# Nanobody design review: a bacterial four helix bundle protein

The target is a bacterial four helix bundle protein.

Target sequence: MNQQQNPKESDWKQFRKMVPGLRERYLEETIPYIQDVLNDKNRTPTQRFWDTYKKMEKTGRILEDCLDGHSRSKMEMYMSLMFRYGLLKDEDLKHFSEELQDNLQRIRGFWER

Starting nanobody, numbered sequentially along the chain: QVQLVETGGGLVQAGGSLRLSCAASGRTFSDLAIAWFRQAPGTEREFVALILSNGKTNYADSVKGRFVISRDNDKNMAYLQMNSLKSEDTAIYYCGAADPLPGLNLRGGEDYDYWGQGTQVTVSS

This is the structural model for those sequences.
């Protein structure tokens, strides 16, 4: 668990406002990859079904890890997870305080952000 | 549907070099993310390096500057050049591959869909 103090009210409000859109954006980006597996003629029907199932399961786990947190005190922890998973992008961070941006930048290092 | 085979492991003196190879078969390699993990006895598999389909790379801090991951999509091969080897690098090295999917961490082994059998690297003093 990260070191935590309650976030600024402005950052908390921005976070709550942004989460539903982040969910939809992630799913919009992800569904074509799942469709590609389901429609892949180089796979047997059995492979298409179970490979698709695995992809949807991975997607579902990411959503659960990132979107079940509604605690103000855990906001930075959930934002850190979202950033690591690519749900939260660099341009999204610009809407938050500099302190929060600095804290999240230390997690940077993975290419999908 | 993707088969991975590692080669190039062996015994090497500290300070020496080895090059590991990962051969893929079964389908086109070019859209996969490829990674090397390693596992010493009694430990969990540990991330070493990854290379994305677009050629971008990422390394564990313990190997940065010493190891170089690369890929040859025409030959369906990925490579790990290991330089300045230390006794701490002794492990079984595994090649892993992942189909593209947004949100994958790729530094965690759980995100990889295909694995090779591993190749032993032993670094002696």
């Amino acid at each position: 668990m990260n070191q935590q103090q309650n976030p600024k009210e402005s950052d908390w409000k921005q976070f709550r406002k942004m989460v539903p859109g982040l969910r939809e954006r992630y799913l919009e980006e992800t569904i074509p990859y799942i469709q590609d597996v389901l429609n892949d003629k180089n796979r047997t029907p059995t492979q298409r079904f179970w490979d698709t199932y695995k992809k949807m399961e991975k997607t579902g786990r990411i959503l659960e890890d990132c979107l079940d947190g509604h605690s103000r005190s855990k906001m930075e922890m959930y934002m850190s997870l979202m950033f690591r998973y690519g749900l939260l992008k660099d341009e999204d961070l610009k809407h938050f305080s500099e302190e929060l941006q600095d804290n999240l930048q230390r997690i940077r290092g993975f290419w999908e952000r | 549907q993707v088969q991975l085979v590692e080669t190039g492991g062996g015994l090497v003196q500290a300070g020496g070099s080895l090059r590991l190879s990962c051969a893929a078969s079964g389908r086109t390699f070019s859209d996969l993310a490829i990674a090397w993990f390693r596992q010493a006895p009694g430990t969990e598999r540990e991330f070493v390096a990854l290379i994305l389909s677009n050629g971008k790379t990422n390394y564990a801090d313990s190997v940065k500057g010493r190891f170089v991951i690369s890929r040859d999509n025409d030959k369906n091969m990925a490579y790990l050049q290991m330089n300045s080897l230390k006794s701490e690098d002794t492990a079984i090295y595994y090649c892993g591959a992942a189909d593209p999917l947004p949100g994958l961490n790729l530094r965690g082994g759980e995100d990889y869909d295909y694995w090779g059998q591993g190749t032993q690297v032993t670094v002696s003093s």

All structures and outcomes here are computed predictions, not measurements.

## CDR3 and the target's lysines

From what the model says, N58T + L101Q likely enhances binding. In CDR3, Leu101 lies against target Lys55 and Lys58. Gln101 keeps that packing, reaches target Tyr33, and hydrogen-bonds to Thr59 and the Lys55 backbone. Binder position 58, in CDR2, has no stable contact either way, so the new amide is the likelier source of the gain. This candidate becomes the reference.

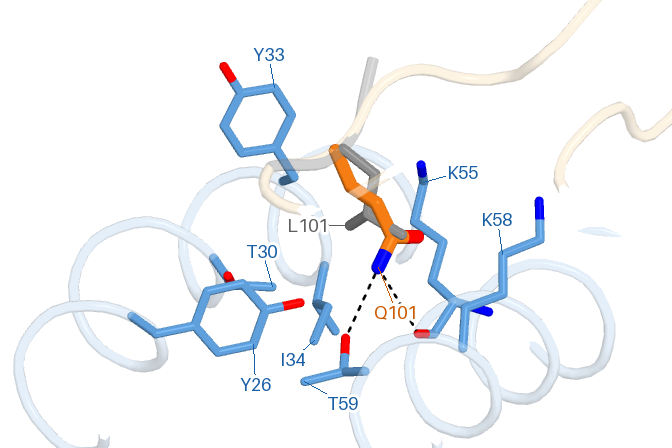
L101Q beside target Tyr33, Lys55, Lys58 and Thr59, with the old side chain gray, the new one orange and target residues blue. The close-ups each come from a single predicted structure, whose polar contacts are dashed; the description keeps to bonds found in a majority of the models.

For P102W + D113Q, the model predicts greatly impaired binding. The binder's Pro102 sits against target Glu29, Thr30 and Tyr33, with a backbone hydrogen bond to Tyr26, while its Asp113 pairs with target Lys58. The candidate has no reliable placement. Bulk at 102, lost rigidity or the missing charge could each be responsible.

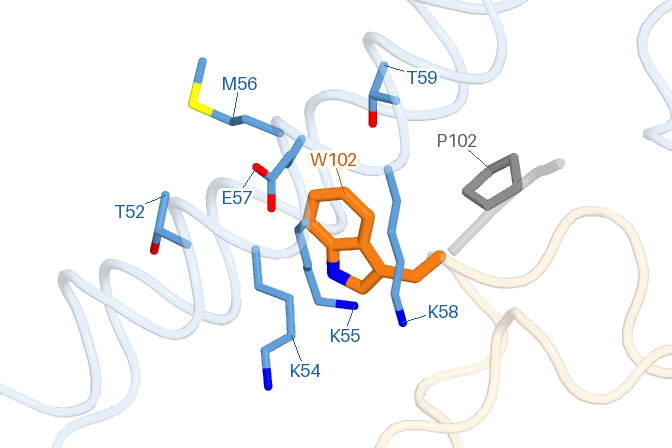
P102W laid onto the reference pose, with target Lys54, Lys55, Lys58 and Thr59.

The predicted change in binding for D31T + A98V is an increase. Neither original residue has a stable contact. Thr31 in CDR1 now grazes target Arg43, Val98 in CDR3 grazes target Lys58, and the binder's Asp99 gains a backbone hydrogen bond to target Lys55. These small changes do not show which swap helps. Both are carried into the new reference.

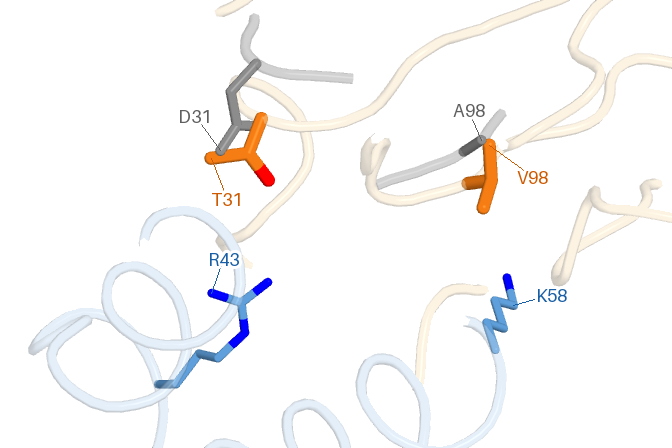
D31T and A98V with target Arg43 and Lys58.

With Q101L + G103D, the nanobody is expected to bind far less strongly, and the model cannot place it with confidence. Leucine cannot make the side-chain hydrogen bonds of Gln101, but the starting design docks with it. Suspicion therefore falls on binder position 103, where glycine lightly touches target Tyr26, Ile62 and Tyr85 and aspartate may not fit.

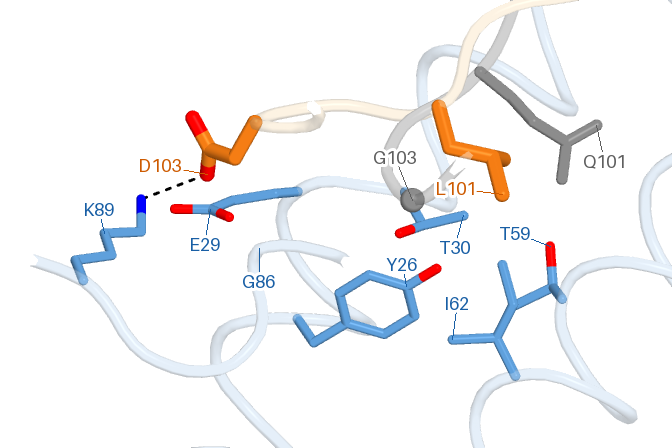
Q101L and G103D with target Tyr26, Glu29, Thr30, Thr59 and Ile62.

Built from the reference, D111P + D113G is the weaker predicted binder. In CDR3, Asp111 forms a salt bridge with target Arg61 and a backbone hydrogen bond to Lys58, and Asp113 pairs with that same lysine. Neither replacement holds a contact. The nanobody shifts, bringing CDR1 to target Asp36, Asp40 and Asn42, while its Asp99 loses target Arg43 and Lys55. The acids probably help position the loop on this basic surface.

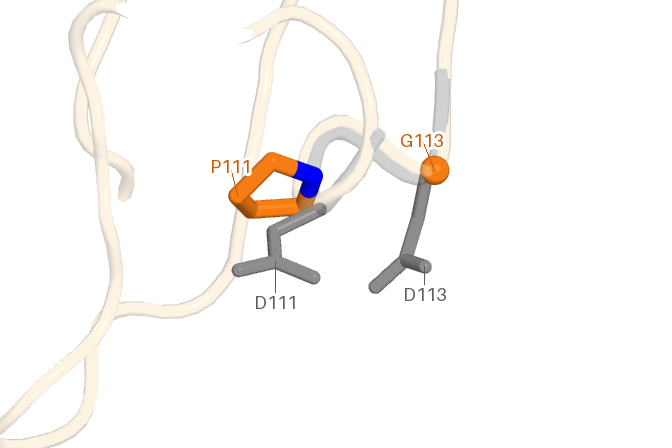
D111P and D113G, with the old binder laid onto the new pose and no target residue near enough to draw.

## The middle of CDR3 and binder position 28

The model indicates that T28I + L104F likely diminishes binding severely. Thr28 in CDR1 rests on target Arg43, and Leu104 in CDR3 skims target Lys58, Arg61 and Ile62. With both enlarged, no dependable pose emerges, so the contacts cannot say which swap is at fault.

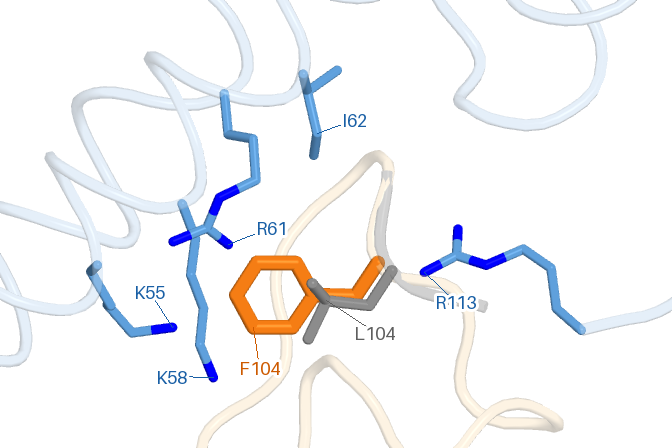
L104F with target Lys55, Lys58, Arg61 and Ile62.

Modelling Q101F + G103I gives sharply impaired binding and an uncertain pose. Phenylalanine removes the polar group that links binder position 101 to target Lys55 and Thr59. Isoleucine puts a branched side chain at 103, where glycine may allow a tight turn or a close approach.

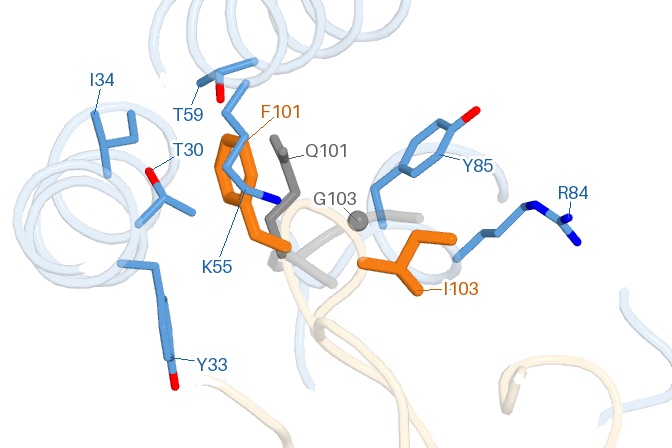
Q101F and G103I with target Thr30, Tyr33, Lys55, Thr59 and Tyr85.

For D99K + Q101Y, the computed change in binding is a large decrease. The binder's Asp99 forms salt bridges with target Arg43 and Lys55, so lysine would face charges of its own sign. Tyrosine also replaces the amide of Gln101 with a bulky ring. Repulsion is a plausible cause, though the candidate has no trustworthy pose to confirm it.

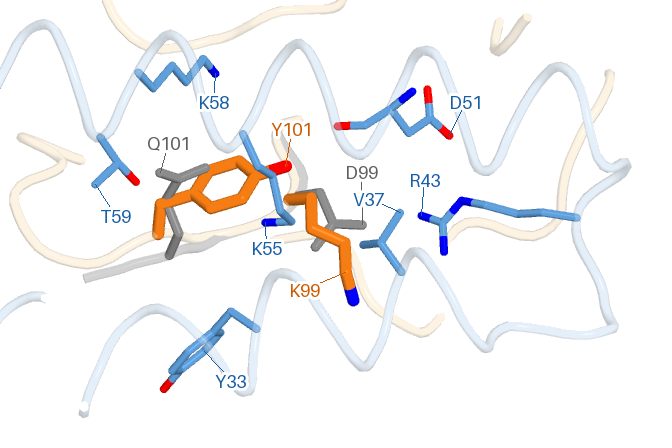
D99K and Q101Y laid onto the reference pose, with target Arg43, Asp51, Lys55, Lys58 and Thr59.

If the nanobody carries T28S + G103S, it is predicted to bind much less strongly. Both swaps are small: binder position 28 loses a methyl group beside target Arg43, and 103 gains a short side chain near target Tyr26, Ile62 and Tyr85. Even so, the model finds no convincing placement, which hints that 103 needs glycine's backbone freedom or minimal size.

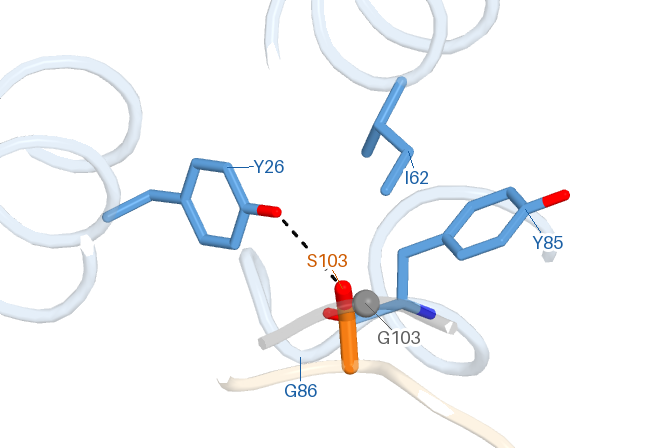
G103S with target Tyr26, Ile62, Tyr85 and Gly86.

Set against the reference, L104N + Y114N is by far the weaker binder in the model. In CDR3, Leu104 only brushes the target around Lys58, and Tyr114 brushes target Lys54. Neither asparagine keeps a contact. The pose moves, with the binder's Arg27 meeting target Asn42, Arg43 and Thr44 and its Asp99 leaving Arg43 and Lys55. Such light contacts hardly explain the loss, so the original residues may support the loop's shape.

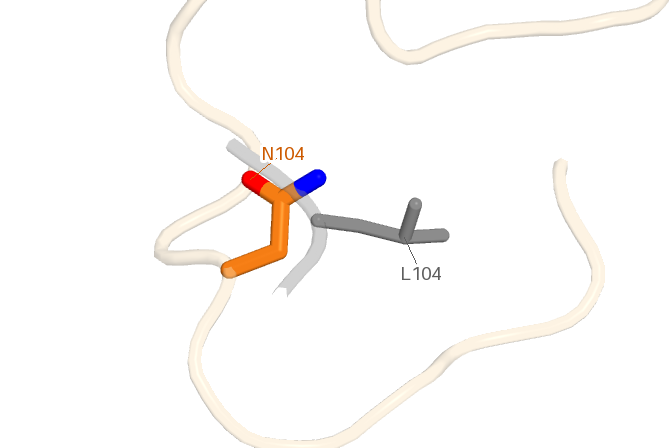
L104N, with the old binder laid onto the new pose and no target residue near enough to draw.

## CDR1 and the tip of CDR3

According to the model, T31D + Q101L likely diminishes binding. Both swaps restore starting residues. Where the binder's Thr31 grazes target Arg43, Asp31 sits near the like charge of target Asp40. Leu101 packs against target Thr30, Lys55 and Lys58 but lacks glutamine's hydrogen bonds. Either effect could account for the loss.

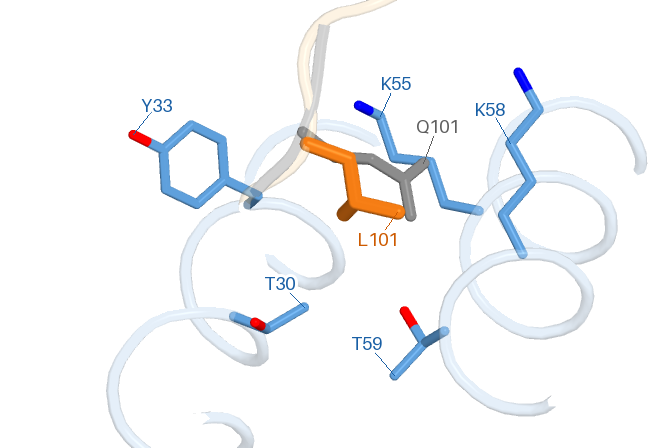
Q101L with target Thr30, Tyr33, Lys55, Lys58 and Thr59.

The prediction for R27Y + Q101D is essentially unaltered binding. In CDR1, Arg27 just reaches target Asn42, whereas Tyr27 lies against target Arg43, Gln47 and Asp51 and hydrogen-bonds to the last. The binder's Asp101 trades glutamine's contacts for a salt bridge with target Lys58. The pose shifts and Asp99 loses its target partners Arg43 and Lys55, so gains and losses appear to cancel. The reference stays.

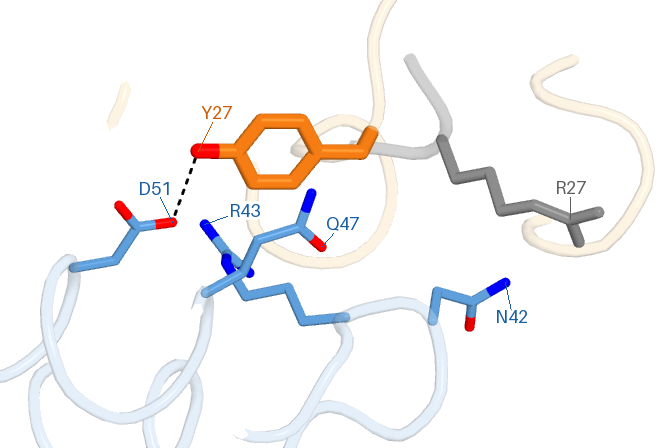
R27Y with target Asn42, Arg43, Gln47 and Asp51.

The modelled change in binding for T31R + G103W is a steep decrease. Arginine at binder position 31 would bring positive charge toward target Arg43, and tryptophan replaces the smallest residue at 103 with the largest. The pose is too uncertain to separate these explanations.

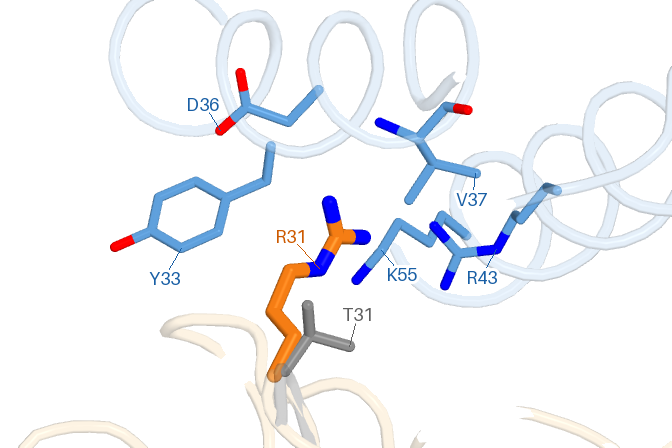
T31R laid onto the reference pose, with target Tyr33, Asp36, Val37, Arg43 and Lys55.

Given T28S + L104V, the nanobody is expected to bind less strongly. Its Ser28 loses the packing on target Arg43, and Val104 still grazes target Lys58 but no longer Arg61 or Ile62. The salt bridge from the binder's Asp111 to Arg61 also goes. Because T28S is compatible with a pose here, G103S is the likelier cause of the larger loss in T28S + G103S.

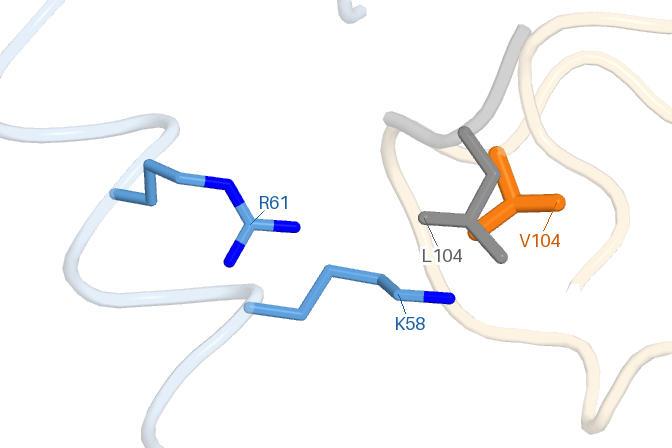
L104V with target Lys58 and Arg61.

Derived from the reference, Q101G + G103Y is a much weaker predicted binder. Its Tyr103 packs against target Tyr26, Glu29, Gly86 and Leu87 and hydrogen-bonds to Glu29. However, Gly101 gives up glutamine's hydrogen bonds and merely skims target Tyr33 and Lys55. The binder's Pro102 loses its bond to target Tyr26, Asp111 loses target Arg61, and Asp99 loses its salt bridge to target Lys55 and nears Asp51. The added surface apparently cannot replace this polar network.

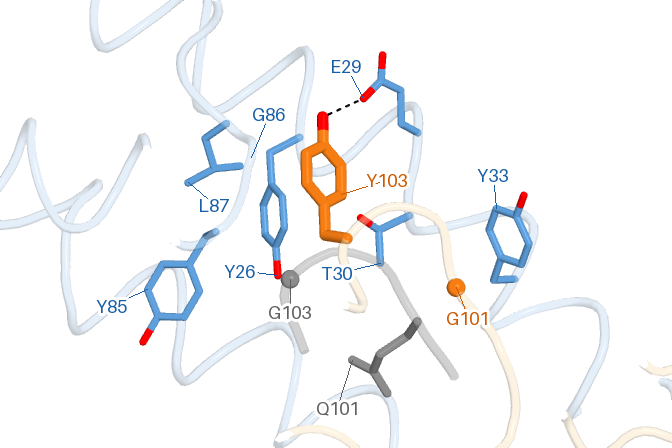
Q101G and G103Y with target Tyr26, Glu29, Tyr33, Gly86 and Leu87.

## The flanks of CDR3 and neighboring CDR1

By the model's account, L32Y + G108L likely enhances binding greatly. Neither original residue has a stable contact. Tyr32 in CDR1 now lightly touches target Arg43 and Asp51, and Leu108 in CDR3 does the same at target Arg84 and Trp111. The binder's Glu110 gains a salt bridge to Arg84, and its Pro102 adds packing on target Tyr26 and Glu29, although its Asp111 leaves target Lys58 and Arg61. The benefit may come from reseating the loops, and neither swap can be credited alone. This candidate becomes the reference.

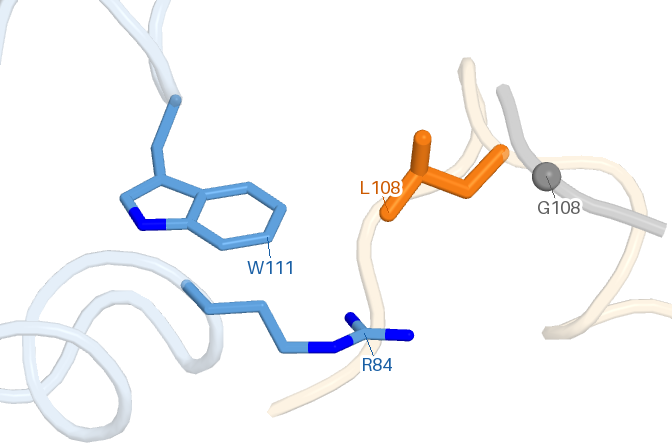
G108L with target Arg84 and Trp111.

For R27K + P102Y, the model returns heavily impaired binding. The binder's Arg27 now forms a salt bridge with target Asp51, despite lying near Arg43, and lysine keeps that charge. Replacing Pro102, which nestles against target Tyr26, Glu29, Thr30 and Tyr33, is more drastic. As with tryptophan there, no reliable pose results, suggesting that the site suits a compact, rigid ring.

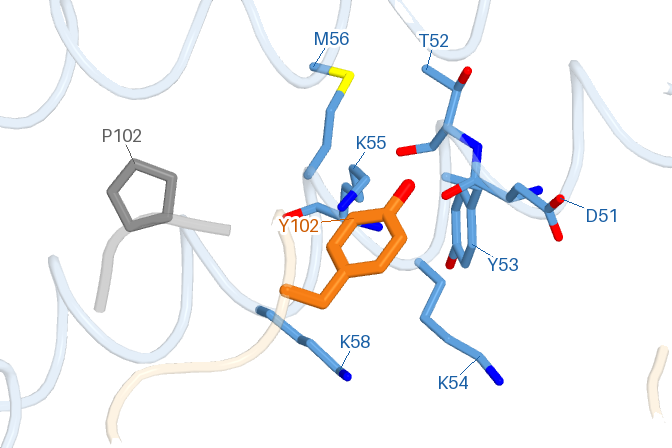
P102Y laid onto the reference pose, with target Asp51, Lys54, Lys55 and Lys58.

The expected change in binding for L104Q + D113Q is a large decrease. The binder's Leu104 grazes target Lys58 and its Asp113 pairs with it, but neither glutamine holds a contact. CDR1 slides toward target Asp40 and Asn42, and the binder's Asp99 again loses target Arg43 and Lys55. The similar shift with D111P + D113G suggests that the charge at 113 helps anchor the pose, though changing Leu104 may also contribute.

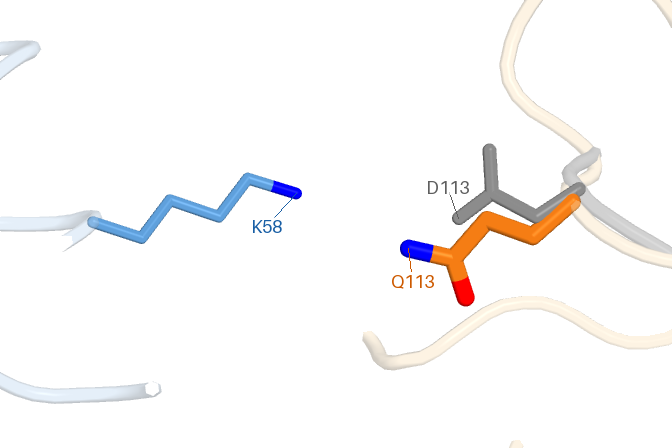
D113Q with target Lys58, with the old binder laid onto the new pose.

With V98K + P100K, the nanobody is predicted to bind far less strongly. In CDR3, Val98 skims target Lys58 and the Pro100 backbone hydrogen-bonds to target Lys55. The swaps put positive charges beside those lysines and remove a proline that may brace the loop. The model cannot settle on a placement.

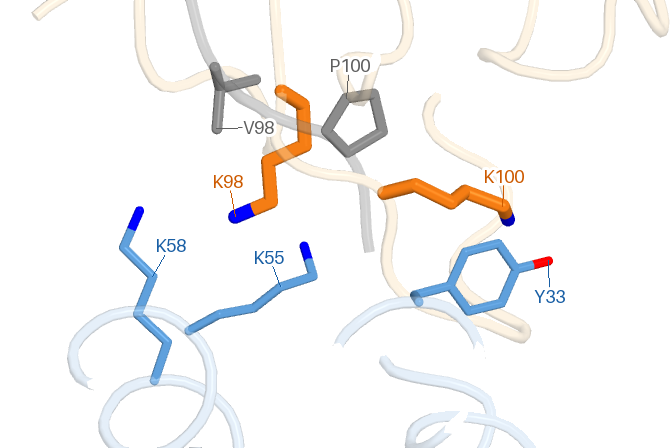
V98K and P100K with target Tyr33, Lys55 and Lys58.

## What this target wants from a binder

The best design is the L32Y + G108L candidate, which carries D31T + L32Y + N58T + A98V + L101Q + G108L relative to the start. It is predicted to bind far better than the start, with a confidently modelled interface.

Final sequence: QVQLVETGGGLVQAGGSLRLSCAASGRTFSTYAIAWFRQAPGTEREFVALILSNGKTTYADSVKGRFVISRDNDKNMAYLQMNSLKSEDTAIYYCGAVDPQPGLNLRLGEDYDYWGQGTQVTVSS

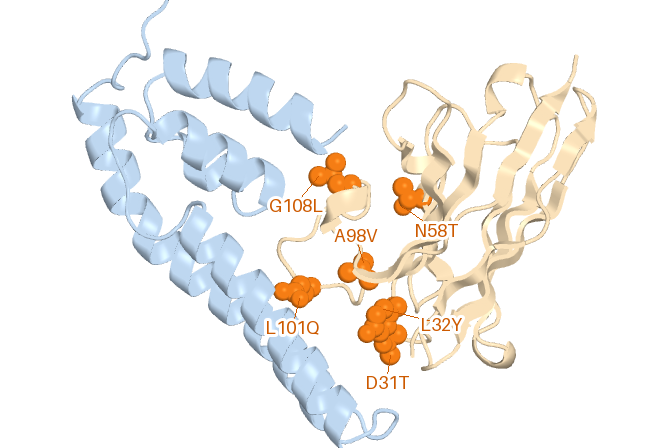
The final complex, with the target pale blue, the binder pale orange and side chains that differ from the start as orange spheres.

The predictions favor an acidic CDR3 facing the target's basic residues. The binder's Asp99 pairs with target Arg43 and Lys55, Asp113 with Lys58, and Glu110 and Asp111 with Arg84. They also favor the binder's Pro100-Gln101-Pro102-Gly103 stretch. Glutamine supplies hydrogen bonds to target Thr59 and the Lys55 backbone, Pro102 fits the patch from target Tyr26 to Tyr33, and glycine probably lets the loop turn.

In CDR1, the favored design has neutral, polar Thr31 hydrogen-bonding to target Arg43, and Arg27 pairing with target Asp51. The binder's Tyr32 and Leu108 are worth keeping together, as are Thr28 and Leu104.

The predictions argue against lysines at binder positions 98 to 100, aromatic rings at 102, any side chain at 103, polar residues at 104 and removal of the charge at 113. Every swap is tested with a partner, so these preferences for single positions remain inferences.